The binder covers a patch of a bacterial HicA-family addiction module toxin that takes in one side of a helix, the neighbouring strands and nearby loops. It is an antibody Fv, made of heavy and light variable domains. All structures and outcomes here come from computed models of the complex, not from measurements.

Target: MEQDSRKIIAKLKRDGFELVKVKGSHHKFKKDGKVVIVPHPKKNLPIGTARSIAQQAGWLKKGEEE

Starting design: VH: QVQLVQSGAEVKKPGSSVKVSCKASGGSIKNLLISWVRQAPGQGLEWMGWIYLLIDSTNYAQKFQGRVIITADESSNTAYMELNSLKSEDTAVYYCAKLYADYDPDDGEAELTGLGIWGQGTMVTVSS VL: DIVLTQTPLSLPVSLGDQASISCRSSQSIDPNDGKSYLHWYLQKPGQSPKLLIYKFSKRYSGVPDRFSGSGSGTDFTLKISRVEAEDLGVYFCSQEREKPRFTFGAGTKLELK

Co-folded model of the target and the binder:
Amino acid sequence: MEQDSRKIIAKLKRDGFELVKVKGSHHKFKKDGKVVIVPHPKKNLPIGTARSIAQQAGWLKKGEEE
Amino acid sequence: QVQLVQSGAEVKKPGSSVKVSCKASGGSIKNLLISWVRQAPGQGLEWMGWIYLLIDSTNYAQKFQGRVIITADESSNTAYMELNSLKSEDTAVYYCAKLYADYDPDDGEAELTGLGIWGQGTMVTVSS
Amino acid sequence: DIVLTQTPLSLPVSLGDQASISCRSSQSIDPNDGKSYLHWYLQKPGQSPKLLIYKFSKRYSGVPDRFSGSGSGTDFTLKISRVEAEDLGVYFCSQEREKPRFTFGAGTKLELK
């Protein structure tokens, strides 16, 4: 599970997500109907936050979402 | 208040490169979303690319992909646009411009849209 | 790429006239789908462009209320209710529907008769 916010954002960009809004450290990315919010900069996001981001981005395989 | 000041005019030969600087004041370049836009003499505006140093993000217009390199240096508070393999068609005024952060005080979100602050422009002339 | 077509290309006016400039896009820039990113800039002679209107109808900071923007879908309009000398120059529409990319119209020159 990727937990470095810089690497997460790079992956979102490769997947076609667009940065649309900011609130403090929170960066909101959108692609079609998906919305992903990434706290940045954070070298080591809490694992629960990293999992939530991966889930919202559609990166989790079946059986990993829970 | 953010201001953007660009480097001076340049005259270049075909096949060479140019690197235009854009120095920010009133804010850290790291936190600014900087686009580069050019305007050929007597013509309209053409977007070239974007950098947001805080998230290490760059994007280039397809027309310039492979010829343009956009960078920023936090220590000098300066963004740069380098255009390689110059042709006479690259003769233009080159602008840096900051993306506007439209703040909503009700929810504390800022929508990132539009080019709110522009540098003064840098004339680049490409002639043999 | 989304193409923006401005009309007219030249708009001669007298001071105090009402002026209207059209921008038509090759694809929908519809406020109702959350992609309302149509902007207007003024470039005065010898100056950099300046943002006037963003998201088709919102005035940028310091822009007088004689400037208004409207439209939907593919058809957008900038209106100036009473032209002043400081309003002369070239007006560009711009779109940002597919962030971070911008495209621009060819411009409309607002000039004295």

Binder residues carry the prefix H: (heavy) or L: (light), and unprefixed residues belong to the target. Numbering is sequential along each chain. Each variant is built on the best design so far and compared with it.

## Variant 1

What does H:I55Y, in CDR-H2, do to the starting design?

Result: It ranks lower. H:Ile55 rests against the target's Ile9 and His40, but with tyrosine there the model finds no reliable pose. The long aromatic side chain may fit poorly in a space that suits a compact, branched one.

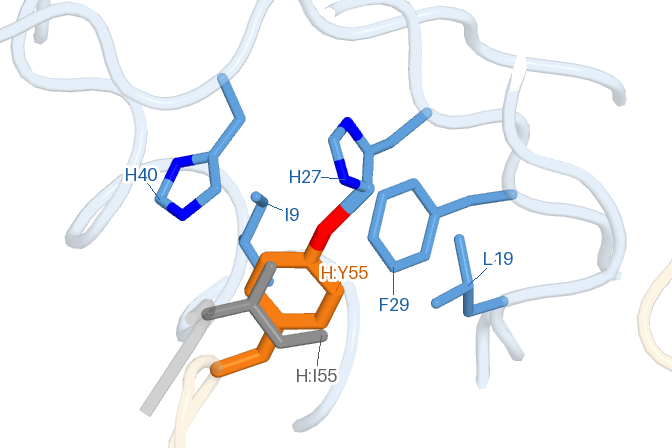
H:I55Y near target Ile9, Leu19, Phe29 and His40, with the old side chain in gray, the new one in orange and target residues in blue. Only one of the repeated predictions is pictured each time, with dashes for its possible hydrogen bonds; the description keeps to bonds found in a majority of the models.

## Variant 2

How does the design respond to H:E109G in CDR-H3?

Result: The ranking hardly moves, so the mutation is not kept. H:Glu109 lies against Lys21 and Lys23 and forms salt bridges with Lys21 and Lys28. Glycine only grazes the target, and H:Glu111 also loses its packing on Lys21. These contacts seem dispensable here, perhaps because water competes well for exposed charges.

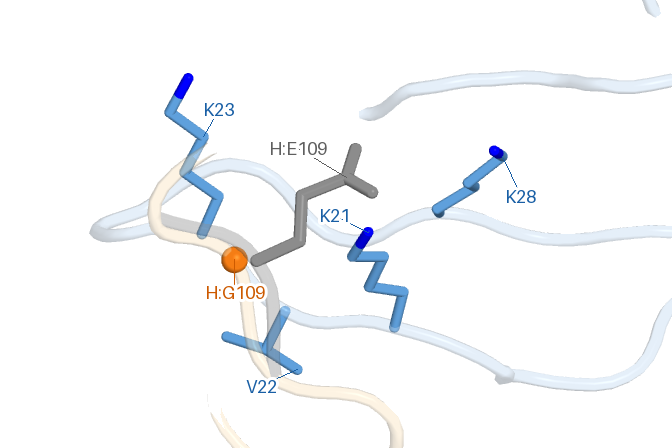
H:E109G with target Lys21, Val22, Lys23 and Lys28.

## Variant 3

What follows from H:T58A in CDR-H2?

Result: The two designs rank about level, and threonine stays. H:Thr58 makes a backbone hydrogen bond with Lys13, whereas alanine has only faint contact with it. That bond apparently contributes little.

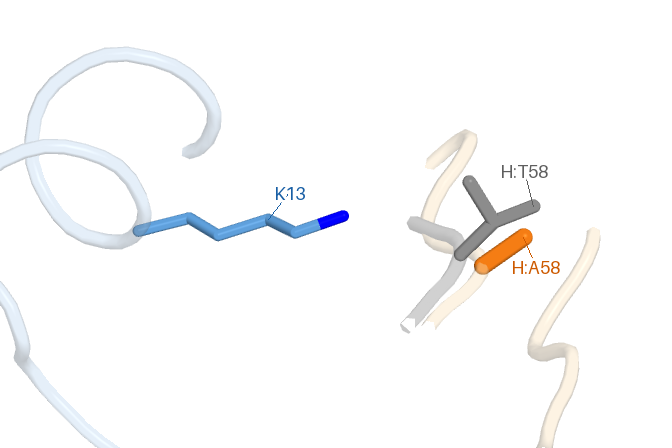
H:T58A beside target Lys13.

## Variant 4

How does H:G108A, which adds a methyl group to CDR-H3, fare?

Result: This variant ranks lower. H:Gly108 only brushes Val22 and Lys23, yet the alanine version cannot be placed on the target with confidence. Such slight contacts do not explain the drop.

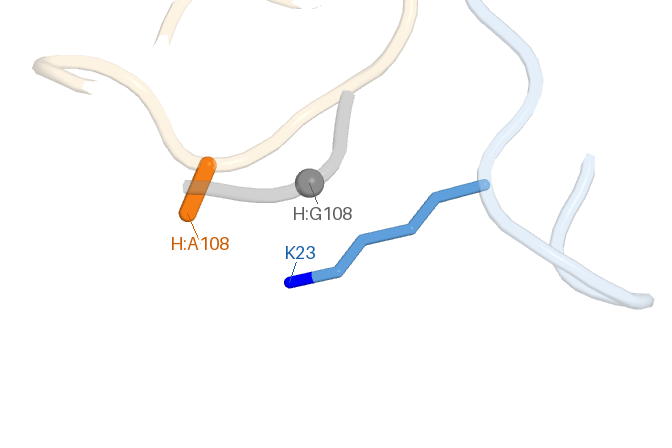
H:G108A beside target Lys23.

## Variant 5

Where does H:Y52F, in CDR-H2, leave the design?

Result: It ranks below the starting design. H:Tyr52 packs against Leu19 and His27 and hydrogen-bonds to His27. Phenylalanine keeps the ring but lacks the hydroxyl, and the predicted pose becomes uncertain. This suggests that the bond to His27 helps position the loop.

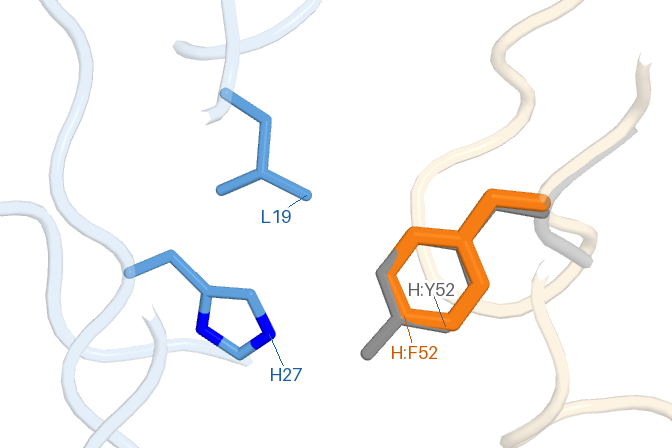
H:Y52F with target Leu19 and His27.

## Variant 6

What happens with H:G108Q, a longer, polar side chain in CDR-H3?

Result: The ranking is essentially unchanged, and glycine is retained. Glutamine skims Val22 and Lys23 just as glycine does. Since this larger residue is tolerated, neither crowding nor a strict need for glycine accounts for the alanine result.

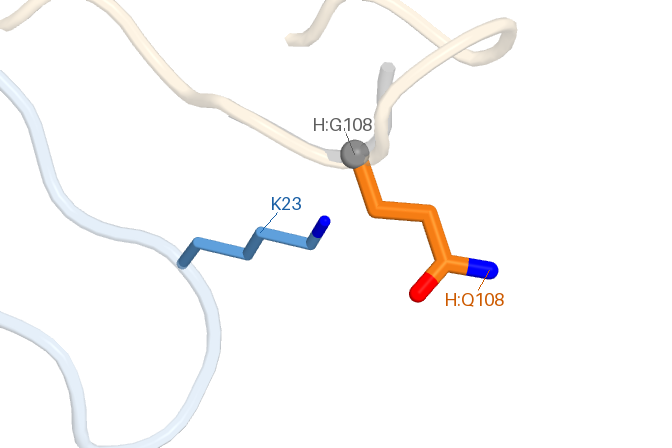
H:G108Q beside target Lys23.

## Variant 7

What is the effect of L:K99R in CDR-L3?

Result: It ranks higher and becomes the best design so far. L:Lys99 lies against Glu18 and Val20, with a backbone hydrogen bond to Glu18. Arginine instead forms a salt bridge with Glu18, a pairing that suits its broad, charged tip.

The pose also shifts. H:Ile55 gains packing on Leu19 and Phe29 and a backbone hydrogen bond with Lys13. Meanwhile H:Thr58 loses its bond to Lys13, and H:Glu109 parts from Lys21. The improvement may owe as much to this reseating as to the new salt bridge.

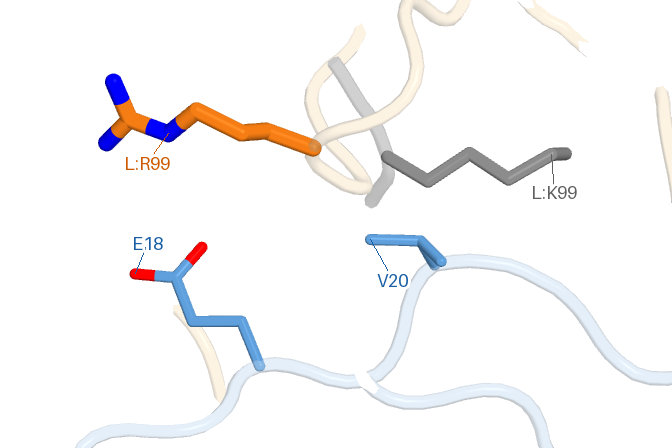
L:K99R with target Glu18 and Val20, the old binder laid onto the new pose.

## Variant 8

With L:Arg99 in place, how does H:S57D in CDR-H2 compare?

Result: The variant ranks lower. H:Ser57 scarcely meets Lys13, while aspartate packs against it and forms a salt bridge. However, the binder moves. Although L:Arg99 gains contact with Val20, H:Ile55 leaves Phe29, and both H:Asp104 and H:Asp107 lose salt bridges to Lys23. The new charge pair appears to cost more elsewhere than it gains locally.

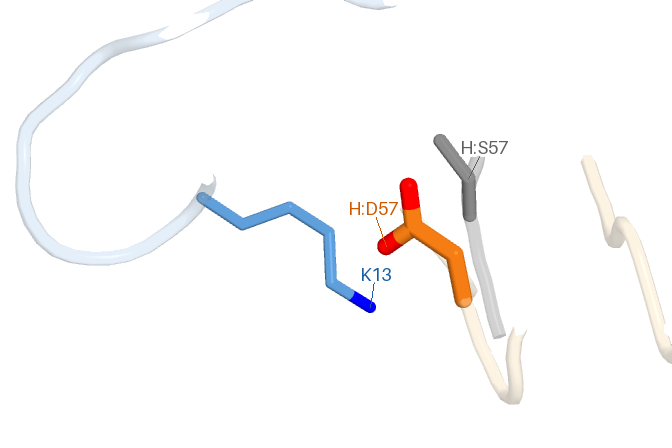
H:S57D beside target Lys13.

## Variant 9

What does H:Y52H do in CDR-H2?

Result: It ranks far lower. In the current pose, H:Tyr52 still rests on Leu19 and bonds to His27, but histidine yields no dependable pose. Its ring can form hydrogen bonds, yet it is shorter and more polar, so it probably cannot serve both partners.

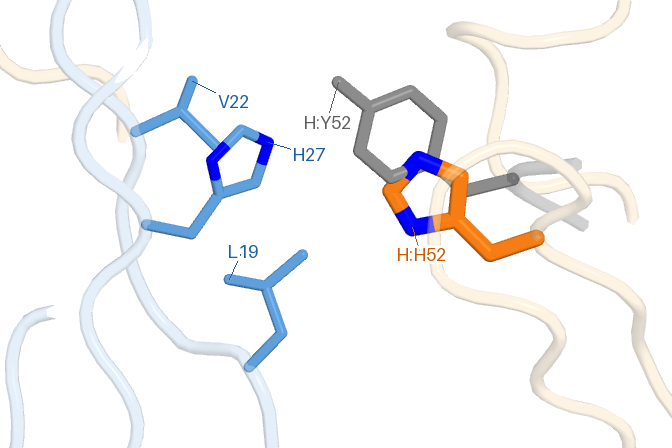
H:Y52H with target Leu19, Val22 and His27.

## Variant 10

How does H:L54I, a swap between isomers in CDR-H2, turn out?

Result: The design drops to a much lower rank. H:Leu54 makes a backbone hydrogen bond with His40, and the isoleucine variant has no trustworthy pose. Isoleucine branches closer to the main chain, which might disturb the loop shape needed for that bond.

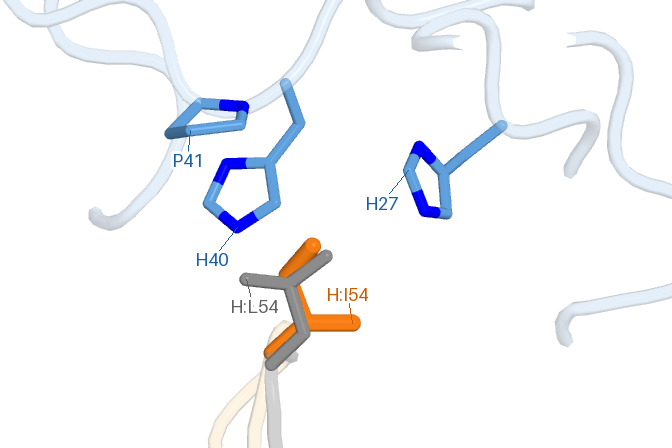
H:L54I with target His27, His40 and Pro41.

## Variant 11

What comes of H:Y52Q in CDR-H2?

Result: It ranks far below the best design so far. Tyrosine's contacts with Leu19 and His27 give way to an uncertain pose. Glutamine offers hydrogen bonding but no ring. Together, the three replacements suggest that this site needs both an aromatic surface and a hydroxyl at the right reach.

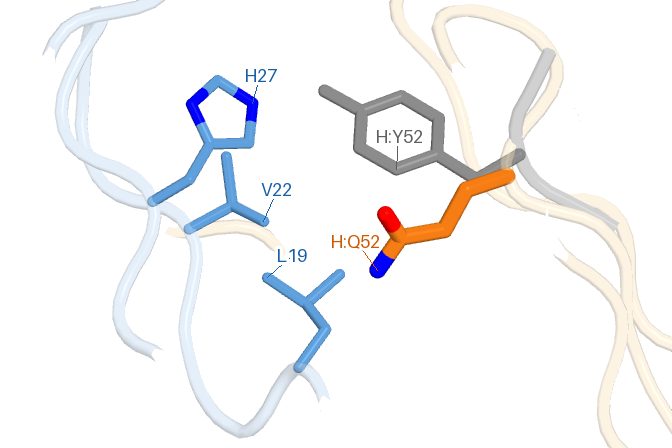
H:Y52Q with target Leu19, Val22 and His27, the variant laid onto the earlier design's pose.

## Variant 12

How does the design take H:D107S in CDR-H3?

Result: It ranks lower. The salt bridge from H:Asp107 to Lys23 is replaced by a backbone hydrogen bond, and the pose shifts. H:Asp104 loses its own bridge to Lys23, and H:Ile55 loses its bond with Lys13. H:Glu109 leaves Gly24 and pairs with Lys21 and Lys28, evidently without making up the difference. A negative charge at H:107 seems to help hold the loop at Lys23.

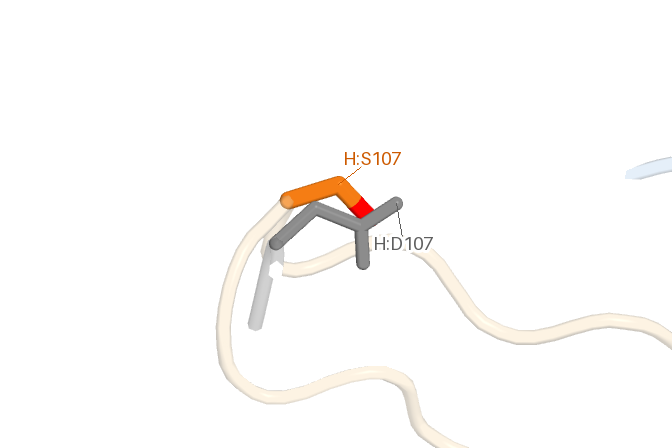
H:D107S, with the old binder laid onto the new pose and no target residue close enough to be drawn.

## Variant 13

Where does H:E109H, in CDR-H3, land?

Result: The variant ranks much lower. H:Glu109 now lies against Lys23 and Gly24, and histidine leaves the pose unresolved. Glycine was tolerated here, though in the earlier pose, so lost charge alone is a doubtful explanation. A rigid ring may be hard to accommodate against this loop of the target.

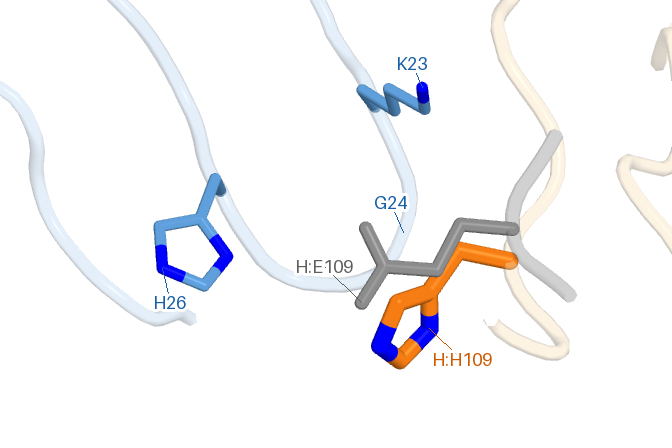
H:E109H with target Lys23, Gly24 and His26.

## Variant 14

What does H:S57A change in CDR-H2?

Result: The design ranks higher, and the mutation is carried forward with L:K99R. Serine and alanine both make only marginal contact with Lys13, so the contacts do not explain the gain. Taken with the aspartate result, it hints that a small, nonpolar residue suits this position.

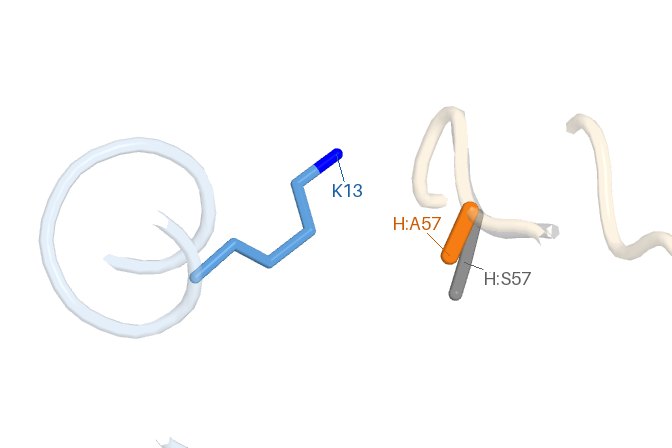
H:S57A beside target Lys13.

## Variant 15

How does H:D107I in CDR-H3 compare?

Result: It ranks far lower. Isoleucine cannot reproduce aspartate's salt bridge with Lys23, and no convincing pose emerges. Serine also removes the charge but does less harm, so a bulky hydrophobic group beside the lysine probably adds a further penalty.

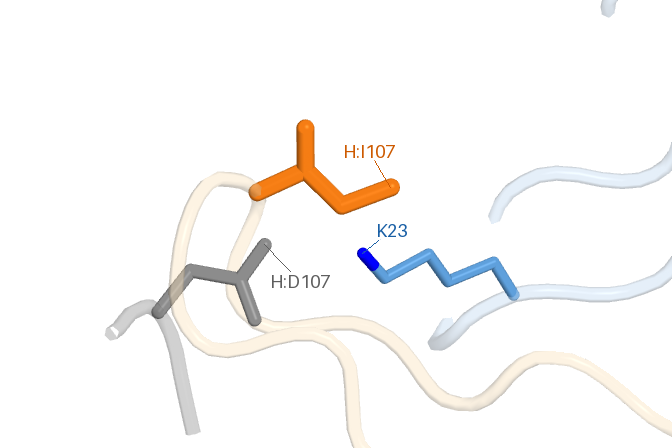
H:D107I beside target Lys23, the variant laid onto the earlier design's pose.

## Variant 16

What is the outcome of L:P100F in CDR-L3?

Result: This variant ranks far higher and takes over as the best design so far. L:Pro100 hardly reaches Leu19, whereas phenylalanine lies across Leu19, Val20, Lys21 and Val22. That stretch of strand offers nonpolar surface, including the hydrocarbon part of the lysine, well suited to a flat ring. The broad contact seems to outweigh two losses: H:Trp50's packing on Leu19 and H:Glu111's salt bridge with Lys21.

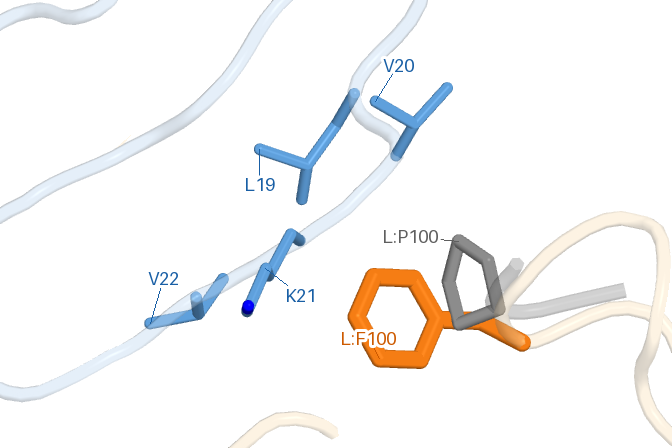
L:P100F with target Leu19, Val20, Lys21 and Val22.

## Variant 17

What happens when H:I55G is made in CDR-H2?

Result: Its rank is much lower, so isoleucine stays. H:Ile55 packs against Ile9, Leu19 and Phe29 and makes a backbone hydrogen bond with Lys13. Glycine merely grazes Ile9 and Lys13. H:Tyr52 gains contact with Val22 and H:Asp56 a salt bridge with Lys13, but these apparently cannot compensate for leaving the hydrophobic patch uncovered. With tyrosine also ranking lower, the site seems to favor an intermediate size.

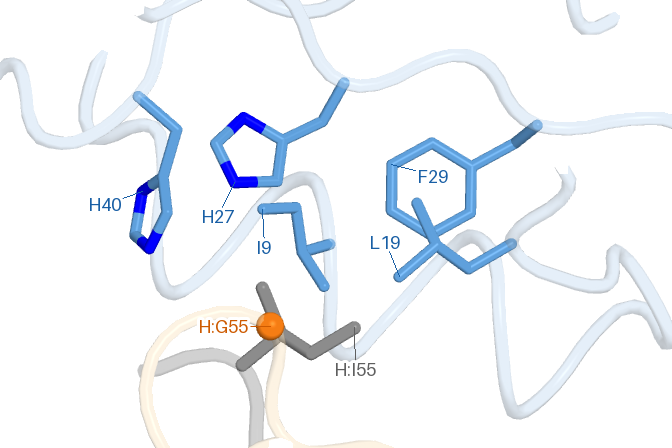
H:I55G with target Ile9, Leu19, His27, Phe29 and His40.

## What the target wants

The best design overall is variant 16, which combines L:K99R, H:S57A and L:P100F. It ranks far higher than the start and has a confidently predicted interface.

Final design: VH: QVQLVQSGAEVKKPGSSVKVSCKASGGSIKNLLISWVRQAPGQGLEWMGWIYLLIDATNYAQKFQGRVIITADESSNTAYMELNSLKSEDTAVYYCAKLYADYDPDDGEAELTGLGIWGQGTMVTVSS VL: DIVLTQTPLSLPVSLGDQASISCRSSQSIDPNDGKSYLHWYLQKPGQSPKLLIYKFSKRYSGVPDRFSGSGSGTDFTLKISRVEAEDLGVYFCSQERERFRFTFGAGTKLELK

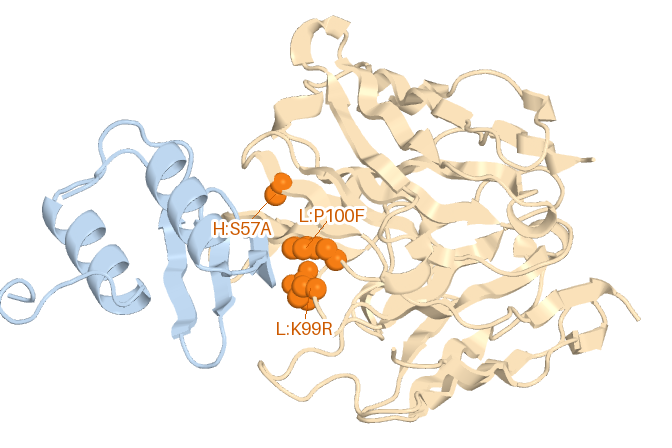
The final complex, with the target in pale blue, the binder in pale orange and side chains that differ from the start as orange spheres.

The predictions favor covering the target's hydrophobic surface from both chains, with a medium-sized aliphatic residue at H:55 against Ile9, Leu19 and Phe29, and an aromatic ring at L:100 along Leu19 to Val22. They favor tyrosine at H:52 for Leu19 and His27, leucine at H:54 beside His40, and alanine at H:57. Arginine is preferred to lysine at L:99, although in the final model it packs on Val20 and its bridge to Glu18 is absent.

At Lys23, the models favor negative charge, supplied by H:Asp107 and H:Asp104, while the like-charged L:Lys35 sits nearby, untested. H:Ala110 and H:Leu112 also pair backbone to backbone with Gly24 and Val22, respectively.

The predictions argue against replacing H:Tyr52, placing tyrosine or glycine at H:55, or removing the charge at H:107. They also disfavor isoleucine at H:54, histidine at H:109 and, for unclear reasons, alanine at H:108. An added salt bridge, such as one from aspartate at H:57, is not expected to improve binding if it comes at the cost of the hydrophobic packing and the contacts with Lys23.